# Interface mutations in a helical minibinder against a Treponema protein

## The starting design and how it sits

The starting design is a helical minibinder of 65 residues, modelled against a putative Se/S carrier protein-like domain-containing protein from Treponema. The target sequence may represent a single domain of that protein. All structures and binding outcomes described here are predictions, with no experimental measurements behind them.

Target sequence: MQNEVFCVISFDSTHQAIAAEMAVTGLPDARLIPLPPEISEGCGMALRVNREDAEKAVELLHTSGAAYQDVYTLTVQGAVRTAVKMAANDN

Starting design: SRRERVRALPASAVRLIRIIVQFEYTGDKAFLKRFLEENKAAYEALTDDAKRIVQRFYRKFVLGQ

The predicted pose of the binder on its target:
């Protein structure tokens, strides 16, 4: 069974989500999406990035001073979607 | 700064960006057209900086640029 894995970053406000997308615009396929239903906390928008770019995306947010709530790995396996919170970094 | 300009975005601009993102996700052209027509006055009342940010999202998410 084939899995699709990507990174989703959640935010406390839509303003935070917009600023974050603009900070990572150089990453391929980075984009805002509606907050996946598997993520119970956050505003109605989230930032989707490729899994391999997750650490770079967080670094870019930190460097730019863009705030975020949490970082998740979202796995899609057939009809099943699972969000697992990545370790929170209080850097 | 860009972050300061995003923080200054009024609720009307944020709502427009949210609908633009939702359109890219759903593909519902009729909804997007009706929503833009219904919010034209709110868009025209935005500052130039807020308009630029809304237009950036429109180009990226609607026009694929």
């Amino acid at each position: 069974m084939q899995n699709e894995v990507f990174c989703v970053i959640s935010f406390d406000s839509t303003h935070q989500a917009i600023a974050a997308e603009m900070a990572v615009t150089g990453l391929p396929d980075a984009r805002l999406i509606p907050l996946p239903p598997e993520i119970s906390e956050g505003c109605g928008m989230a930032l989707r990035v490729n899994r391999e770019d997750a650490e770079k995306a967080v670094e870019l947010l930190h460097t730019s001073g863009a705030a975020y709530q949490d970082v998740y790995t979202l796995t899609v396996q057939g009809a099943v979607r699972t969000a697992v919170k990545m370790a929170a970094n209080d850097n | 700064s860009r972050r300061e300009r995003v923080r200054a975005l009024p609720a009307s601009a944020v709502r427009l960006i949210r609908i633009i993102v939702q359109f890219e996700y759903t593909g519902d052209k009729a909804f997007l057209k009706r929503f833009l027509e219904e919010n034209k006055a709110a868009y025209e009342a935005l500052t130039d900086d807020a308009k630029r940010i809304v237009q950036r999202f429109y180009r990226k998410f609607v026009l694929g640029q």

The binder covers a target helix and the strands beside it. Along the helix, binder R2, V6, L9, V14, I17 and I53 rest on a surface formed by target T14, H15, I18, A19 and M22. Over the strands, binder R18, V21, Y25 and F61 cover target R31 to P34 and M45. Binder F57 spans the two regions, while binder R56 and K60 each form a salt bridge with target E21.

Each variant is built from and compared with the working design, the best sequence so far, which is initially the starting design.

## F57→W and K60→H

Combining F57→W and K60→H in binder helix 4 is predicted to destabilize the complex severely. In the working design, F57 lies against target I18, E21, M22 and L32, and K60 pairs with target E21 and hydrogen-bonds to the backbone of target A30. The variant cannot be placed reliably, so its contacts are unknown. Tryptophan may be too bulky and histidine too short and weakly charged, but their effects cannot be separated. Neither is kept.

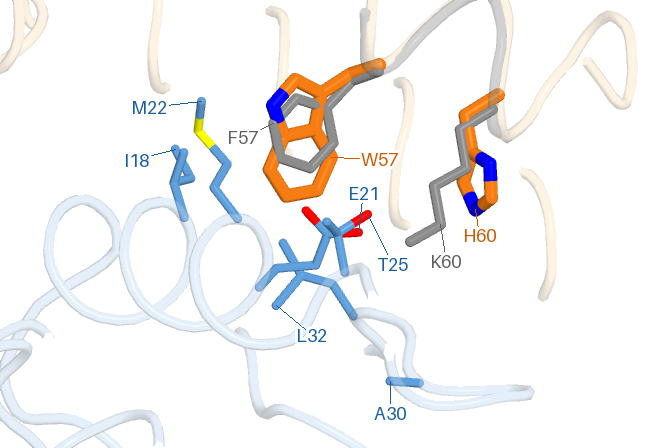
F57→W and K60→H laid onto the earlier design's pose near target I18, E21, M22, A30 and L32, with old side chains gray, new ones orange and target residues blue. The close-ups each come from a single predicted structure, whose polar contacts are dashed; the text counts only contacts that most of the models share.

## Y25→W and K60→V

With Y25→W in helix 2 and K60→V, predicted affinity is lower, and the pair is set aside. Binder Y25 normally rests on target I33 and P34, but the variant's pose is too uncertain to show whether tryptophan does the same. Valine can supply neither the salt bridge nor the side-chain hydrogen bond of K60, which plausibly contributes to the loss.

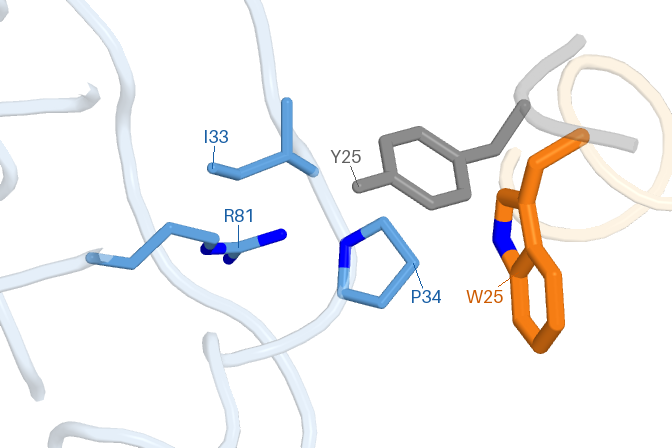
Y25→W beside target I33, P34 and R81.

## I17→F and V21→F

The helix 2 mutations I17→F and V21→F give a far lower predicted affinity. Beforehand, binder I17 touches target I18, and binder V21 fits against target L32, I33 and M45. No dependable binding arrangement emerges afterwards. Both positions stay hydrophobic, so the likely difficulty is the bulk of one or both rings. The working design is unchanged.

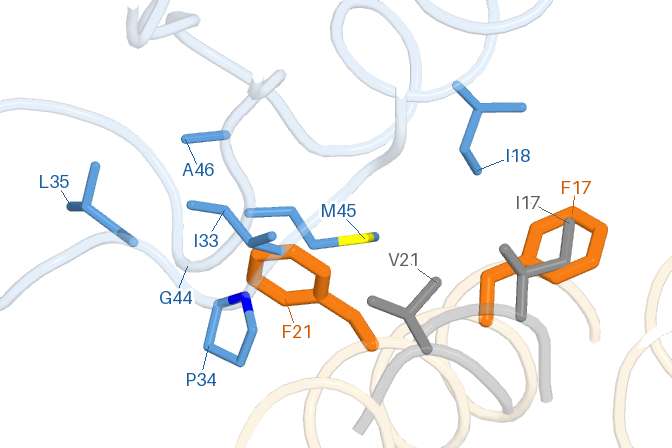
I17→F and V21→F superimposed on the earlier design's pose, with target residues including I18, I33, P34 and M45.

## Y25→K and K60→M

Pairing Y25→K with K60→M is predicted to destabilize the complex greatly, and the variant is dropped. Its position on the target is unresolved. The mutations remove the ring that covers target I33 and P34, along with the charge facing target E21. Methionine approaches lysine in length but lacks its amino group, so lost polar bonding may be part of the explanation.

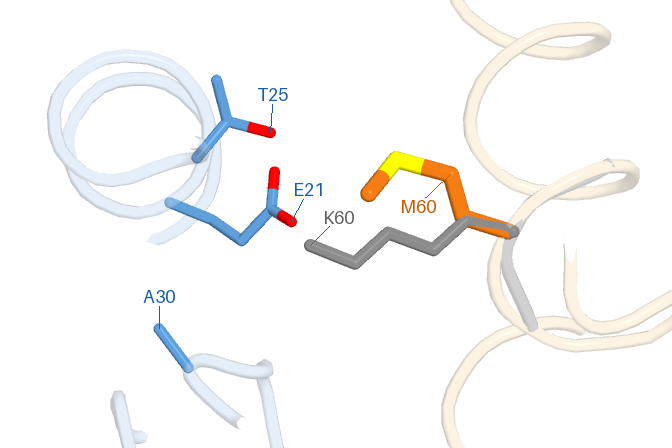
K60→M laid onto the earlier design's pose beside target E21, T25 and A30.

## V6→I

V6→I, in helix 1, leaves predicted affinity about the same. Valine contacts target H15, I18 and A19, whereas isoleucine contacts target I18, A19 and M22. Elsewhere, binder V14 parts from target I18 and binder I53 from target M22. The extra carbon appears to redistribute packing without improving it, and V6 stays.

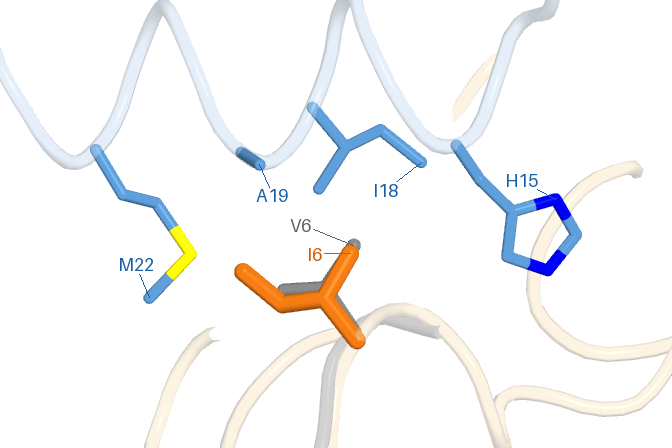
V6→I among target H15, I18, A19 and M22.

## Y25→F and K60→D

The variant carrying Y25→F and K60→D has a lower predicted affinity and is not retained. Without a trustworthy pose, only chemistry can suggest why. Phenylalanine preserves the ring that meets target I33 and P34, while aspartate puts a negative charge where lysine pairs with target E21. Every variant lacking K60 has fared worse, although each also carries a second mutation.

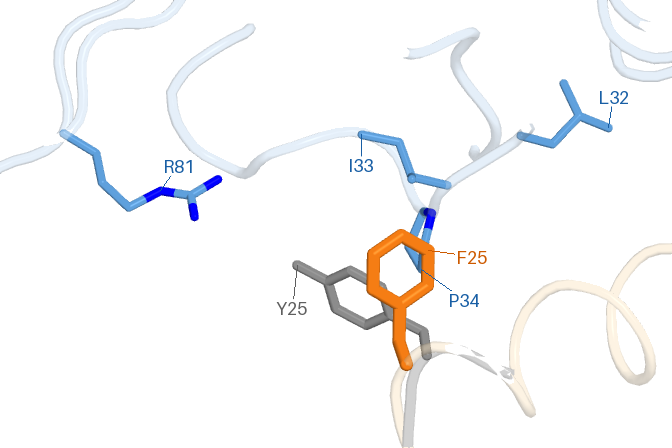
Y25→F overlaid on the earlier design's pose near target L32, I33, P34 and R81.

## F61→Y

On its own, F61→Y in helix 4 is predicted to stabilize the complex greatly. Tyrosine keeps the contacts of phenylalanine with target R31 and L32, adds packing against target E21, and forms hydrogen bonds to E21 and the L32 backbone. Binder V14 loses its contact with target I18.

The two side chains differ only by a hydroxyl group, which can both donate and accept a hydrogen bond. The gain probably arises because an already seated ring holds this group close to two polar partners. The variant becomes the working design.

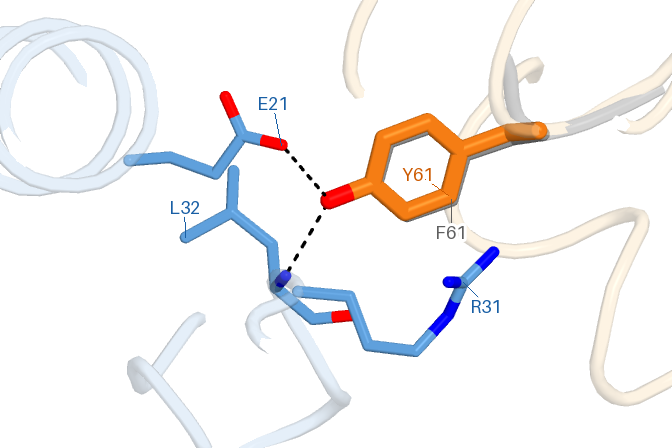
F61→Y with target E21, R31 and L32.

## R3→L and R18→E

Predicted affinity is higher when R3→L in helix 1 accompanies R18→E in helix 2. Binder L3 still touches target G65 but gives up arginine's hydrogen bond to that backbone. Binder E18 remains against target M45 and gains packing and a hydrogen bond with target T14. Meanwhile, binder V14 regains target I18, and binder V6 loses target H15. The new bond may help, though neither mutation is tested alone. Both join Y61 in the working design.

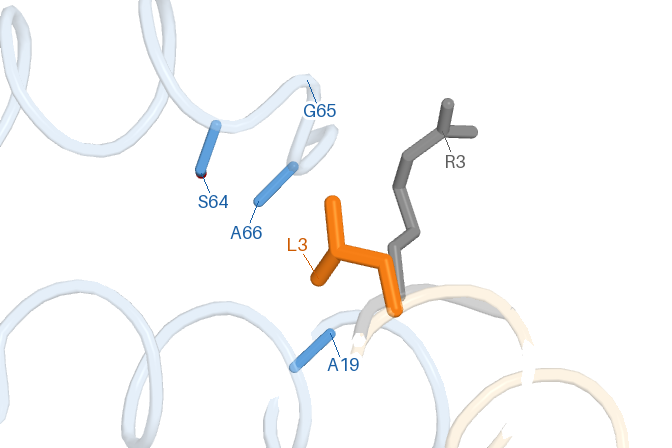
R3→L near target A19, S64, G65 and A66.

## Y25→D

Y25→D makes no appreciable difference to predicted affinity. The tyrosine lies on target I33 and P34, whereas aspartate has no persistent contact with the target. This packing therefore seems to contribute little overall, a reminder that a visible contact can be dispensable. The working design keeps Y25.

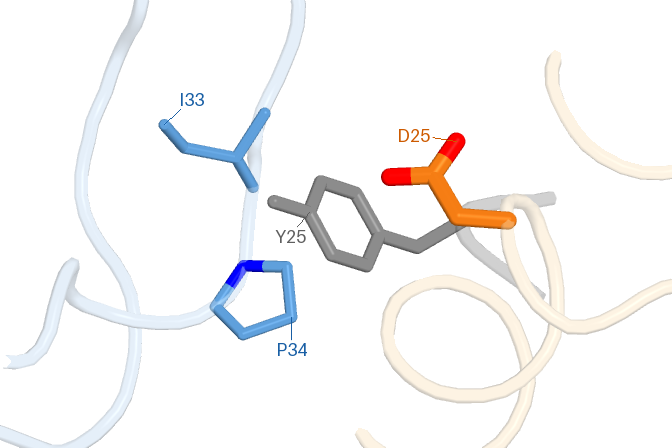
Y25→D next to target I33 and P34.

## R56→M and F57→V

Together, R56→M and F57→V are predicted to destabilize the complex sharply, and both are discarded. Binder M56 still touches target M22 but loses the salt bridge to target E21 and the hydrogen bond to target T25. Binder V57 holds none of phenylalanine's contacts. Binder L9 and V14 also come away from target I18, although binder K60 gains packing against target E21. Removing the central ring probably leaves a hollow, but the lost arginine may share the responsibility.

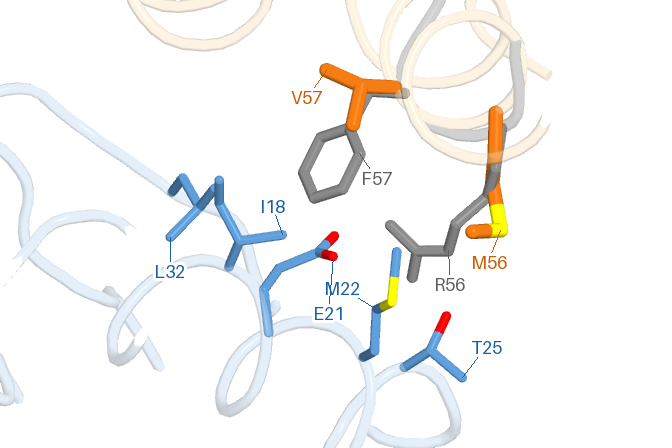
R56→M and F57→V facing target I18, E21, M22, T25 and L32.

## E24→N and F35→E

E24→N in helix 2, combined with F35→E in helix 3, is predicted to stabilize the complex. In the working design, binder E24 lies against target R31 and forms a salt bridge with it, whereas N24 only grazes that residue. Binder position 35 has no lasting target contact before or after, and binder E18 loses its interactions with target T14. These contacts do not explain the improvement. Both mutations are carried forward.

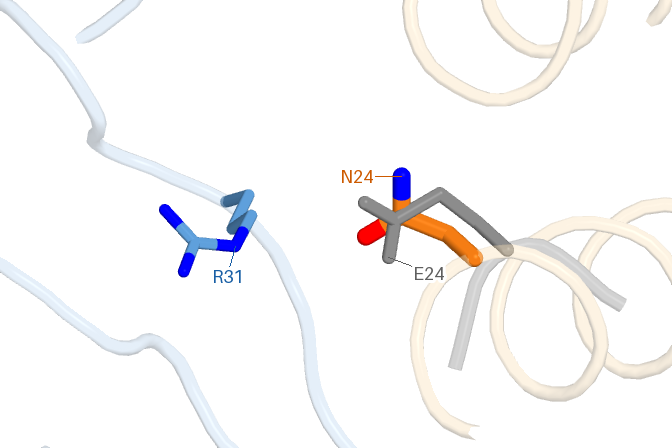
E24→N beside target R31.

## F31→Y and R56→Y

Predicted affinity is essentially unchanged by F31→Y in helix 3 together with R56→Y. Binder position 31 has no steady target partner with either ring. At position 56, tyrosine replaces the salt bridge to target E21 with a hydrogen bond and lies against target E21, M22 and T25, giving up the hydrogen bond to T25. Broader packing may offset the lost polar interactions. Neither mutation is adopted.

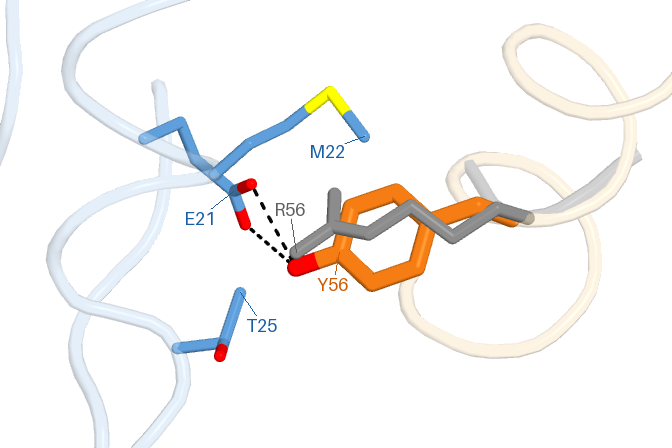
R56→Y with target E21, M22 and T25.

## V21→H and R56→H

Introducing V21→H and R56→H results in a much lower predicted affinity. Binder H21 retains valine's contacts with target L32, I33 and M45 and adds target P34, while binder Y25 loses target I33. Binder H56 touches and hydrogen-bonds to target E21, but the salt bridge and the contacts with target M22 and T25 disappear. Burying a polar ring at position 21 could be costly despite the added contact, and the losses at position 56 may compound this. The variant is rejected.

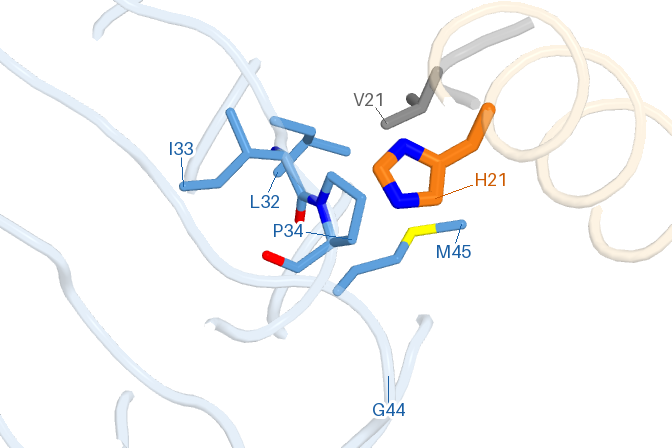
V21→H against target L32, I33, P34, G44 and M45.

## Y25→H and R56→Y

The combination of Y25→H and R56→Y is predicted to leave the complex about as stable as before. Binder H25 keeps target P34 but loses target I33, and binder Y56 again hydrogen-bonds to target E21 while covering E21, M22 and T25. The result fits the earlier tolerance at both positions, and the working design stands.

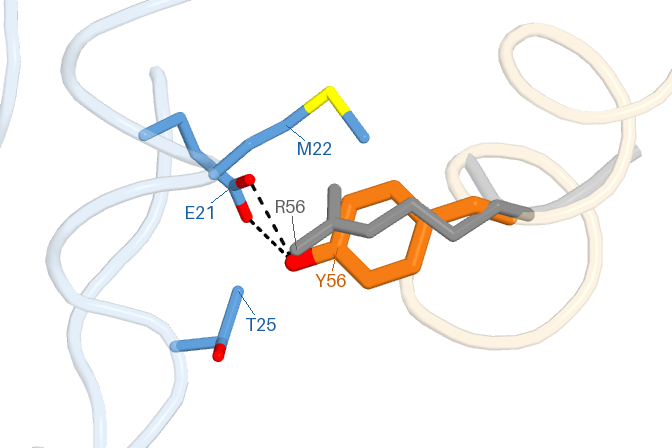
R56→Y, from the variant with Y25→H, beside target E21, M22 and T25.

## Y25→D and R56→Y

When Y25→D is paired with R56→Y, predicted affinity stays roughly level. Here binder D25 touches target P34, though not I33, and binder Y56 repeats its hydrogen bond and packing on the target helix. Since Y25→D alone is neutral in an earlier working design, the simplest reading is that both mutations have little effect. Neither is retained.

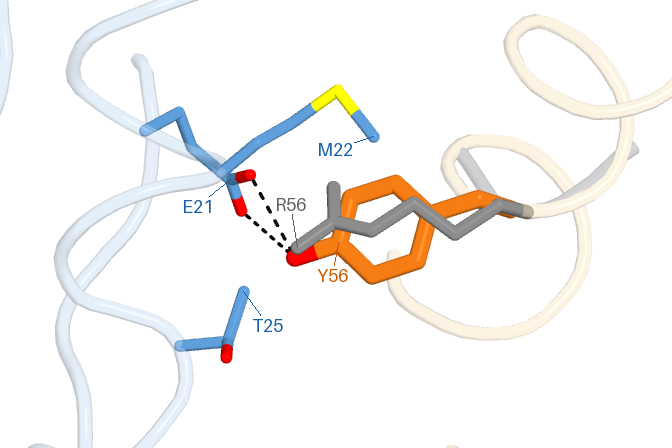
R56→Y, from the variant with Y25→D, near target E21, M22 and T25.

## V21→I and R56→N

V21→I with R56→N is predicted to destabilize the complex. Binder I21 meets target L32 and I33 but loses target M45. Binder N56 makes no sustained target contact, although binder V6 now reaches target M22. Asparagine is probably too short to stand in for arginine, and isoleucine may fit less neatly than valine. Either could account for the decline, and the pair is left out.

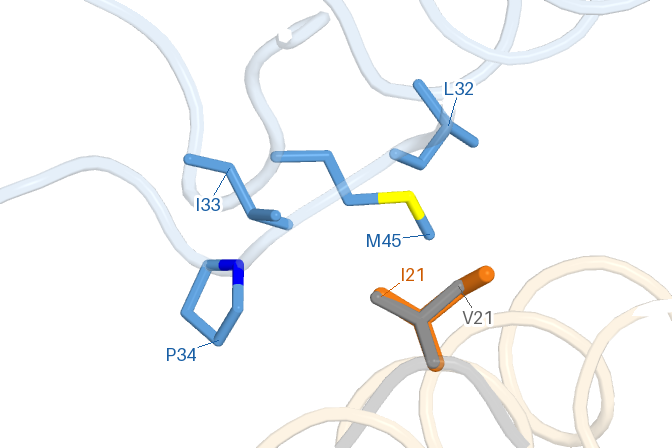
V21→I among target L32, I33, P34 and M45.

## R2→M and R56→Y

R2→M in helix 1, together with R56→Y, yields a predicted affinity similar to that of the working design. Methionine rests on target M22 as arginine does, suggesting that this contact needs no charge. Binder Y56 hydrogen-bonds to target E21 and packs against E21 and M22, here without target T25. The variant is not adopted.

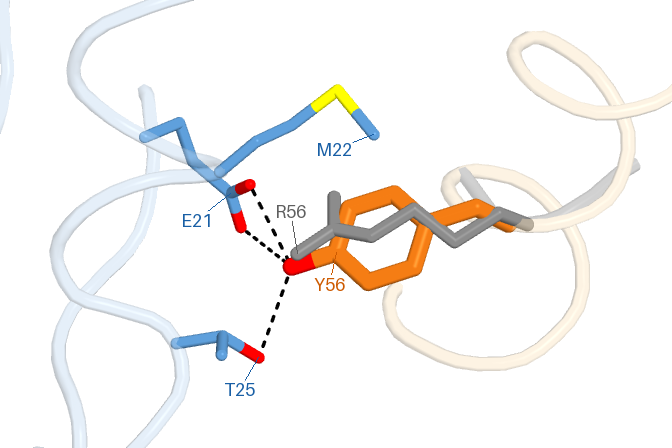
R56→Y, from the variant with R2→M, alongside target E21, M22 and T25.

## The final design

The best design of the series carries R3→L, R18→E, E24→N, F35→E and F61→Y. Its predicted affinity is far higher than that of the starting design, and its interface is modelled with confidence.

Final sequence: SRLERVRALPASAVRLIEIIVQFNYTGDKAFLKRELEENKAAYEALTDDAKRIVQRFYRKYVLGQ

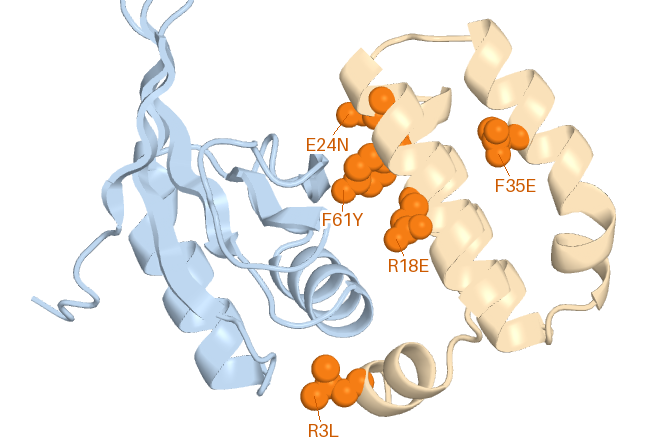
The whole final complex, with the target pale blue, the binder pale orange and the side chains that differ from the start shown as orange spheres.

## What this target wants from a binder

The predictions favor a hydrophobic center bordered by polar partners for target E21. The clearest preference is for tyrosine at binder position 61, where it bonds to both target E21 and the L32 backbone. Evidence from paired mutations also supports phenylalanine at 57, spanning target I18, M22 and L32, lysine at 60, and a compact valine at 21 against the target strands. Position 56 accepts arginine or tyrosine, both of which reach target E21 and M22. Aliphatic side chains at binder positions 6, 9, 14, 17 and 53 complete the packing along the target helix.

Binder positions 2, 6 and 25 tolerate some variation. L3 with E18, and N24 with E35, are favored as pairs, with individual contributions unresolved. Although the adverse evidence also comes from pairs, the predictions argue against large rings at binder positions 17 and 21, a much smaller or larger residue at 57, shorter polar residues at 56, and the removal of lysine at 60.